The target was an HTH cro/C1-type domain-containing protein from Alphaproteobacteria, possibly one domain of the full protein. The binding site combined a helical face near its N-terminus with a neighbouring strand, and the binder was a nanobody. Every structure and binding outcome here was computed, and none was measured.

Target sequence: MLMSGRQCSAARSLLGWSSAQLAEAAKVGQATVKRFEAGDSVRDTSVGAIRAALEEAGLMFIAAGESATTGGEGVRRRT

Starting nanobody: QVQLVESGGRLVQTGGSLRLSCAASGDTDSADLMGWFRQAPGKEREFVAAIDLRDGTLYYADSVAGRFTISRDNAKNTVALQMNSLKPEDTAIYYCAAIQIPSSDNRTHYWGQGTQVTVSS

Predicted structure:
Amino acid sequence: MLMSGRQCSAARSLLGWSSAQLAEAAKVGQATVKRFEAGDSVRDTSVGAIRAALEEAGLMFIAAGESATTGGEGVRRRT
Amino acid sequence: QVQLVESGGRLVQTGGSLRLSCAASGDTDSADLMGWFRQAPGKEREFVAAIDLRDGTLYYADSVAGRFTISRDNAKNTVALQMNSLKPEDTAIYYCAAIQIPSSDNRTHYWGQGTQVTVSS
Repeated sequence: MLMSGRQCSAARSLLGWSSAQLAEAAKVGQATVKRFEAGDSVRDTSVGAIRAALEEAGLMFIAAGESATTGGEGVRRRT
Repeated sequence: QVQLVESGGRLVQTGGSLRLSCAASGDTDSADLMGWFRQAPGKEREFVAAIDLRDGTLYYADSVAGRFTISRDNAKNTVALQMNSLKPEDTAIYYCAAIQIPSSDNRTHYWGQGTQVTVSS
């Protein structure tokens, strides 16, 4: 499961990190962190680097249910 | 404004269990996260566990993962921390926290008074 930008913002806030500190730890641009947290698409490799930096800092997270979404895939009929 | 009141801290033996509770009052709808931090003597406050109040994601420090469980009682605006397999290094003042996460790096934390947990060997 890939981390969402919302989870990223939450995780770094729990560690007391600014977006710049996370960017430095993950070796990505600060703008990449900010765009990701704002909901913009970023490369999967950048998401992976961000998650790895948070986990290396000693943080684990568990989604409360990994159902795909509430409006999810089971009702897509045709289109 | 959010007010937080912790309870449940006490002396326990190594290997024991303890449950902490935190009751939130005031403008609780403004918080994005609730959770627990701890501070041992001579150390900086460190993250322990938190829950995202809107999507239910749970966050744990690696040092407590598998031993501590955070949960929320939605009827009471209460967050609890079940602490199992306690070790002397878990000795600390445990603070309940509520966190607003704005779109910038500027975030607001609300803290309780703290509750002492002491784990004897």

Numbering runs sequentially along each chain and follows no antibody scheme. In the starting model, CDR2 and the adjoining framework lay along the target's strand at M60 to I62, several hydrophobic binder side chains surrounded target L14, and CDR3 reached toward target R12 and S13. Each candidate was made from the best design so far, called the baseline, and compared with it.

The first candidate was T28I, at a CDR1 threonine with no steady target contact. With this mutation, the binder was predicted to bind better, and T28I entered the baseline. The isoleucine made no steady contact either, so the contacts did not explain the gain.

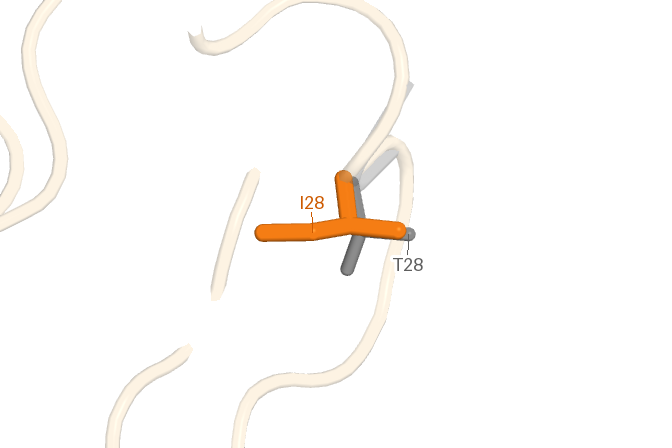
T28I, with the old binder laid onto the new pose and no target residue near enough to draw; close-ups show old side chains in gray, new ones in orange and target residues in blue. Here and below, any dashes link polar atoms that lie close in one sampled model; the discussion ignores those that don't recur across predictions.

L33W changed a CDR1 leucine that rested against target A10 and L14. Judged against the baseline, the variant's predicted hold on the target was far looser. The tryptophan reached A10 but not L14, and the salt bridge from binder D55 to target R6 was among the contacts lost. The indole was probably too bulky to sit where the leucine had.

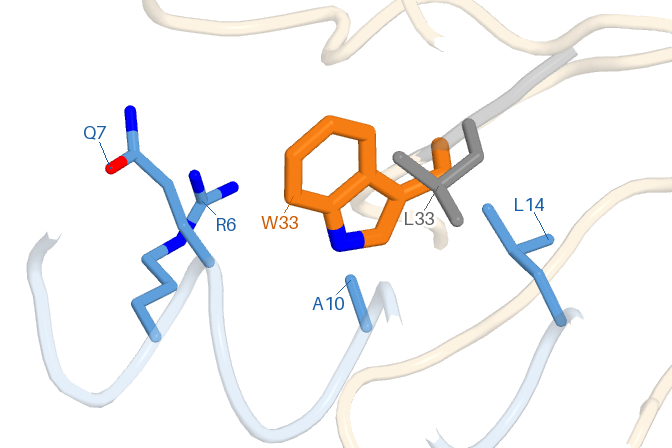
L33W with target R6, Q7, A10 and L14.

L33R+A50V changed the same leucine together with A50 in CDR2, which also touched target L14. Introduced into the baseline, the pair produced a large loss in predicted binding. V50 still met L14, but R33 kept only target A10, and salt bridges from binder D32 to target R6 and binder D105 to target R12 disappeared. A charge in this hydrophobic cluster was a plausible cause, though the larger valine may have contributed.

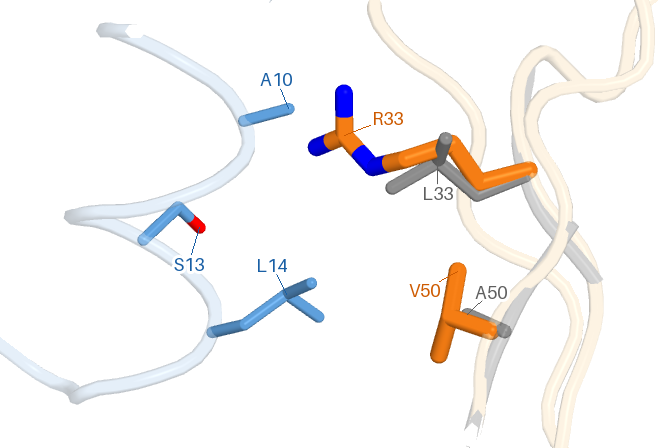
L33R+A50V with target A10, S13 and L14, the old binder laid onto the new pose.

G56L+L58A altered two CDR2 positions: G56 had no steady contact, and L58 formed a backbone hydrogen bond with target I62. With both in place, the target was predicted to be held about as tightly, and the baseline stayed. A58 preserved the bond, while L56 only grazed target A64. A bond between backbones needs no particular side chain, which probably explained the tolerance at binder position 58.

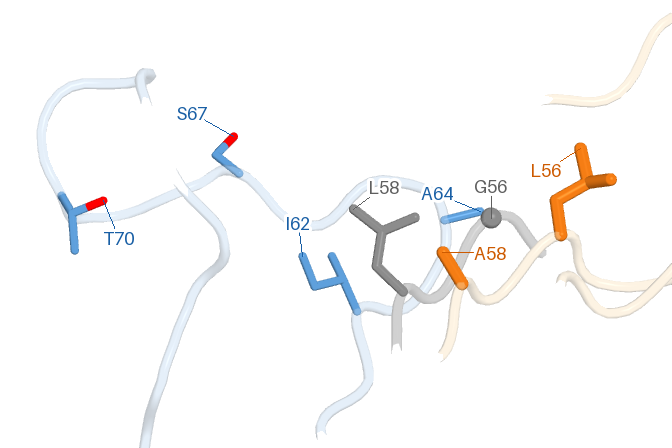
G56L+L58A with target I62, A64, S67 and T70.

D55Y+Y59V, also in CDR2, replaced an aspartate salt-bridged to target R6 and a tyrosine spread across target A10, A11, L14 and F61. The binder ended up binding worse in the prediction. The pose shifted, with Y55 lying against target R6 and Q7, and V59 touching target L14, L59 and F61 but neither alanine. Both the missing charge and the reduced cover of the helix could have mattered.

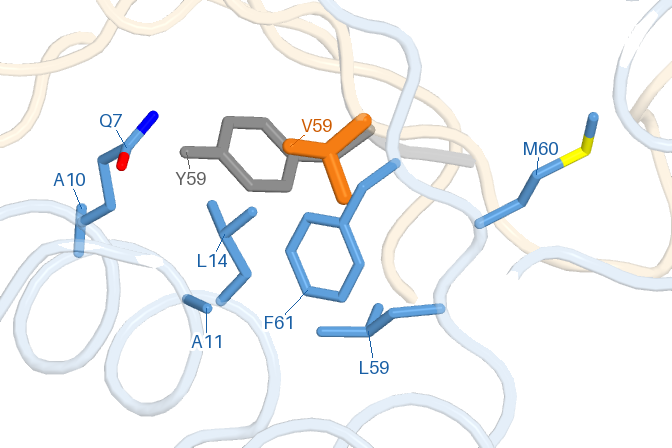
Y59V with target Q7, A10, A11, L14, L59, M60 and F61.

R54E+H109Y changed a CDR2 arginine that lay against the like-charged target R6, and a CDR3 histidine that brushed target S13. This variant's modelled hold was firmer than the baseline's, and both mutations were carried forward. E54 formed a salt bridge with R6, Y109 hydrogen-bonded to the backbone of S13, and binder R107 gained hydrogen bonds to S13 and the backbone of target W17. Turning repulsion into attraction was a likely benefit, but neither mutation was tested alone.

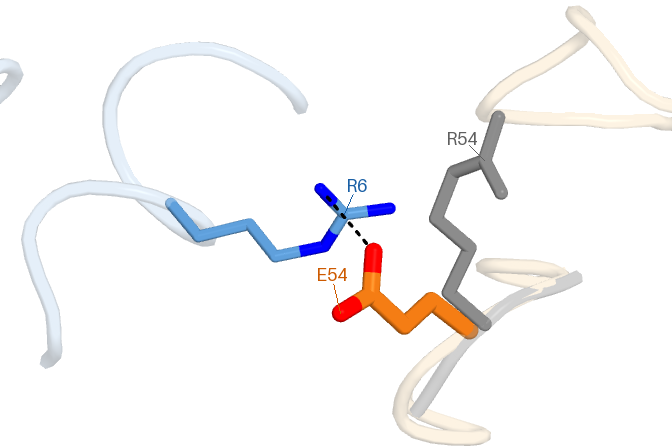
R54E with target R6.

L33M+Y59L substituted the leucine on target A10 and L14 and the tyrosine on target A10, A11, L14 and F61. Together they produced a large drop in predicted binding. M33 kept the leucine's partners, whereas L59 of the binder no longer reached A10. Binder D55 also lost its salt bridge with target R6, and binder T57 stopped resting on target Q7. Hydrophobic character alone seemed insufficient here, and shape probably mattered at one or both positions.

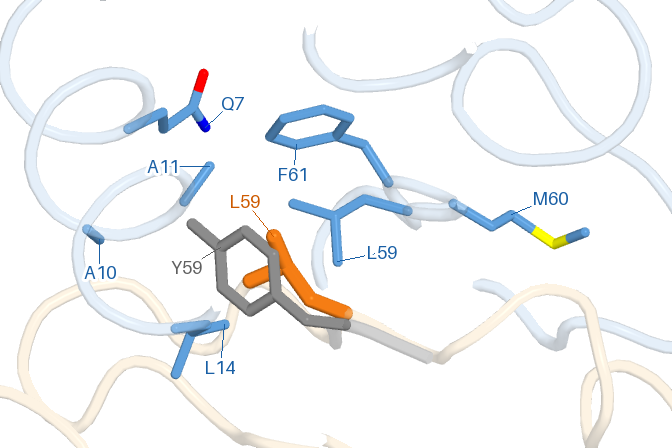
Y59L with target Q7, A10, A11, L14, L59, M60 and F61.

D32T+Y59H removed a CDR1 salt bridge to target R6 and again replaced the tyrosine spanning the target's helix and strand. The target was expected to be held more weakly as a result. T32 only skimmed target R6 and A10, and H59 retained target A11, L14 and F61 but missed A10. New hydrogen bonds elsewhere, to target Q7 and E37, apparently did not make up for the lost charge, the smaller ring, or both.

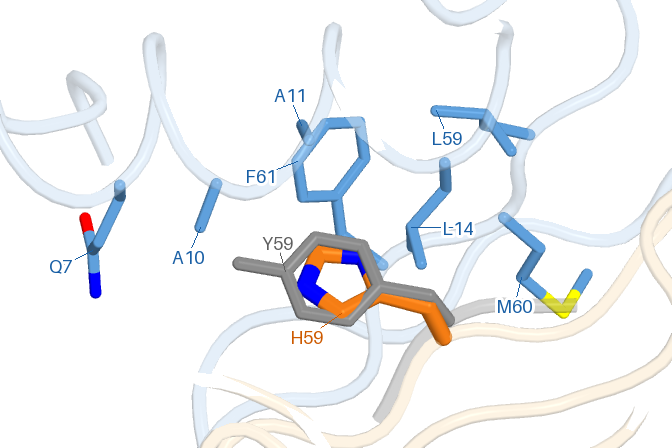
Y59H with target Q7, A10, A11, L14, L59, M60 and F61.

I99R+S104T lay in CDR3, where I99 lightly touched target L14 and S104 made a backbone hydrogen bond to target R12. With these mutations, the binder was computed to bind worse. R99 hydrogen-bonded to target S13 and the backbone of target S9, while T104 had no steady contact. Binder R107 lost its hydrogen bonds to target S13 and W17, and binder D32 its salt bridge to target R6. The new bonds seemed to displace existing ones rather than add to them.

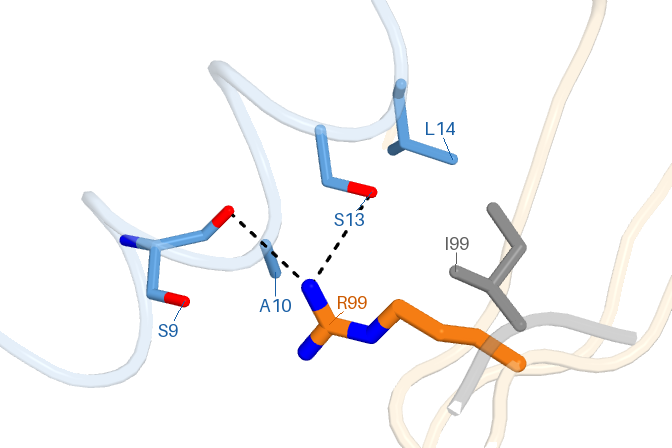
I99R with target S9, A10, S13 and L14.

D52W+Y59G exchanged a CDR2 aspartate paired with target R6 and the tyrosine covering target A10, A11, L14 and F61. Against the baseline, the predicted hold was much looser. W52 settled on A10 with no salt bridge, and G59 made only marginal contact with target M60. The candidate gave up a charge pair and a broad hydrophobic surface at once, and either loss could have been costly.

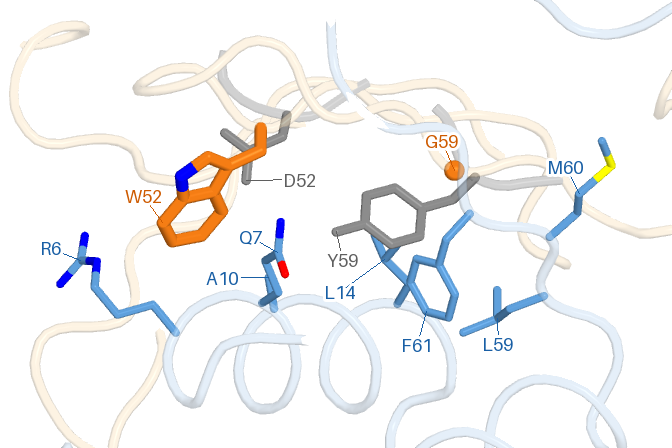
D52W+Y59G with target R6, Q7, A10, L14, L59, M60 and F61.

I101H+S103G changed two CDR3 residues: I101 grazed target S9, A10 and S13, and S103 had no steady contact. The pair produced a gain in predicted binding and joined the baseline. H101 had no steady contact, but the backbone of G103 hydrogen-bonded to target R12, as that of binder S104 had done before. Binder I99 came to rest on target S13, and binder D105 lost its salt bridge with R12. Glycine's flexibility may have let the loop settle better, although the mutations were not separated.

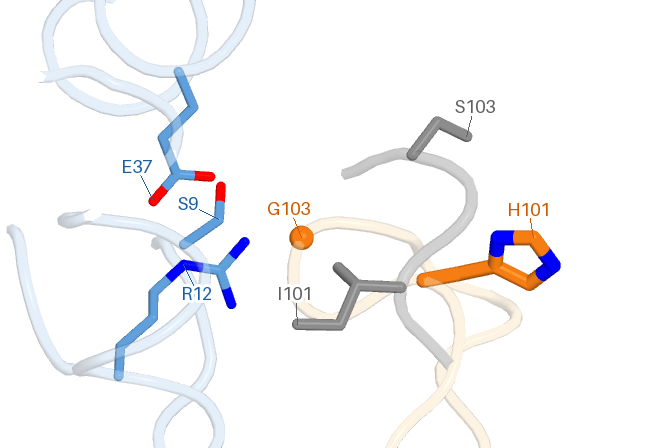
I101H+S103G with target S9, R12 and E37, the old binder laid onto the new pose.

A50Y enlarged the CDR2 alanine that touched target L14. With it, the target was predicted to be held far more weakly. The tyrosine still met L14, but framework F37 of the binder no longer did, and binder I99 left target S13. The ring probably crowded a space that suited a methyl group.

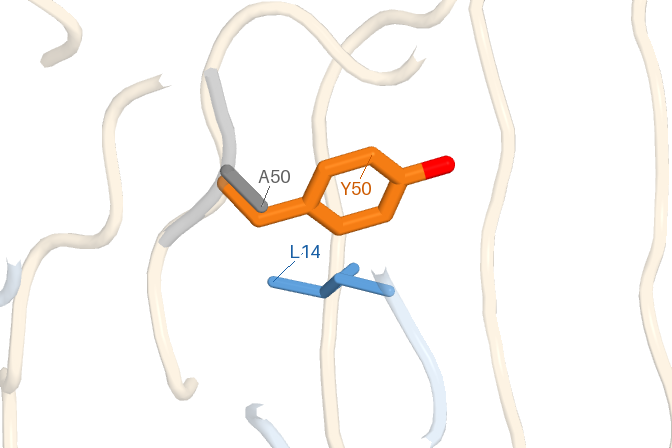
A50Y with target L14.

R107E reversed the charge of a CDR3 arginine that sat near target R12, leaned on target S13 and hydrogen-bonded to the backbone of target W17. The binder was predicted to bind about as well as before, and the arginine was retained. E107 and binder Y109 each formed a hydrogen bond with S13, but no salt bridge to R12 appeared. Relief of the repulsion may have been offset by losing the arginine's contacts.

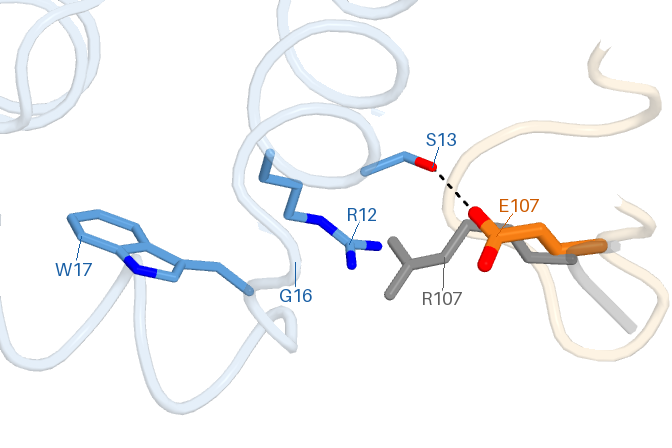
R107E with target R12, S13, G16 and W17.

A50L+D55N changed the alanine beside target L14 and an aspartate salt-bridged to target R6. The variant's computed hold was looser than the baseline's. L50 touched L14 while binder L33 and F37 both lost it, and N55 only brushed target R6 and A64. Binder T57 also lost its hydrogen bond to target Q7. Crowding like that with A50Y, the neutralised charge, or both were likely responsible.

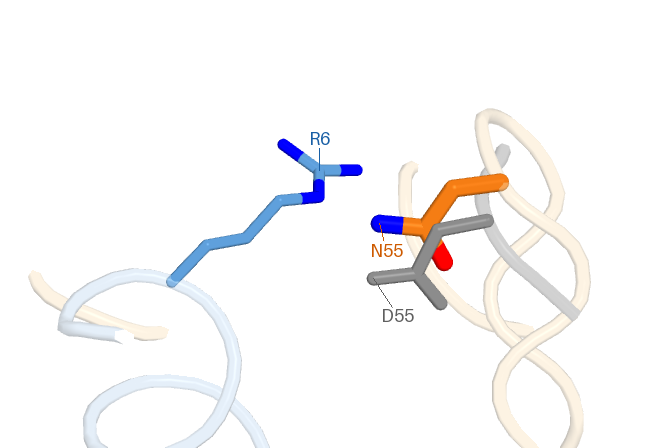
D55N with target R6.

A31I altered a CDR1 alanine with no steady target contact. It produced no net change in predicted binding and was not carried forward. The isoleucine also stayed clear of the target, consistent with a position outside the interface.

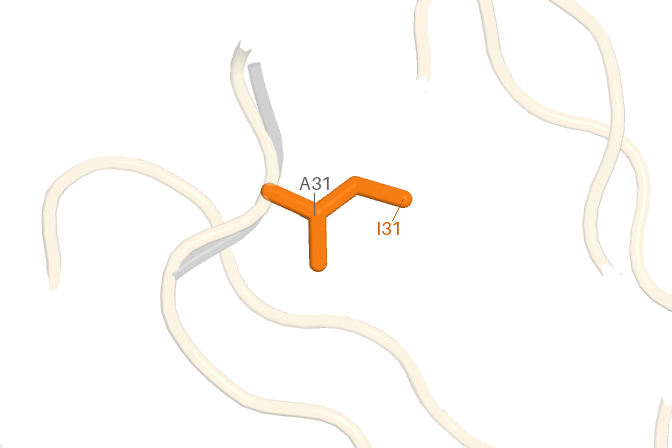
A31I, with no target residue close enough to be drawn.

D52E added one methylene to a CDR2 aspartate that formed a salt bridge with target R6. With this mutation, the model had the target held much more weakly. E52 kept the salt bridge, but binder D32 lost its own, binder E54 no longer lay against R6, and binder T57 left target F61. The longer side chain probably disturbed the arrangement of acids around the arginine, even though its charge was unchanged.

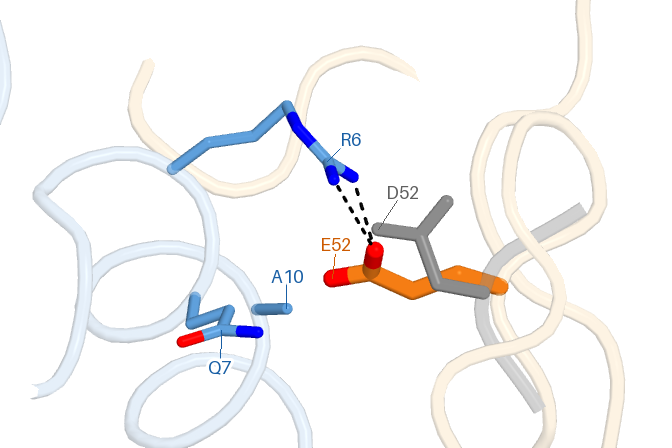
D52E with target R6, Q7 and A10.

The best design overall carried T28I+R54E+I101H+S103G+H109Y. It was predicted to bind far better than the starting nanobody, and its interface was modelled with confidence.

Final nanobody: QVQLVESGGRLVQTGGSLRLSCAASGDIDSADLMGWFRQAPGKEREFVAAIDLEDGTLYYADSVAGRFTISRDNAKNTVALQMNSLKPEDTAIYYCAAIQHPGSDNRTYYWGQGTQVTVSS

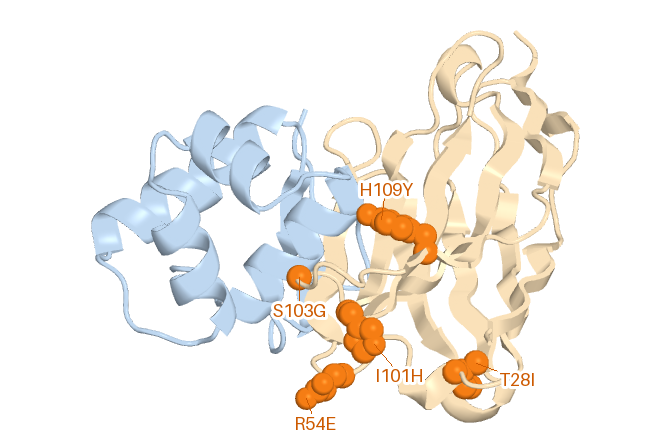
The whole final complex, with the target in pale blue, the binder in pale orange and the side chains that differ from the start as orange spheres.

The predictions favored an acidic cluster around target R6, made of binder D32, D52, E54 and D55, with the short aspartate at position 52. Every candidate that removed one of these charges fared worse, though each also carried another mutation. Around target L14 they favored a close hydrophobic fit from binder L33, F37, F47 and a small A50. They also favored keeping binder Y59 across target A10, A11, L14 and F61: its replacements all lost A10 and all appeared in poorer candidates, although none was tested alone.

Along the target's strand, the best model relied on backbone hydrogen bonds from binder L58, Y60 and D62 to target I62, M60 and G58, with latitude for a smaller side chain at binder position 58. CDR3 was more adaptable, reaching target R12 through the backbone of G103 and target S13 through I99, R107 and Y109, and accepting either charge at position 107. The changes to avoid, by these predictions, were added bulk at binder positions 33 and 50, a longer or uncharged residue at 52, and new contacts gained at the expense of the network around target R6 and L14.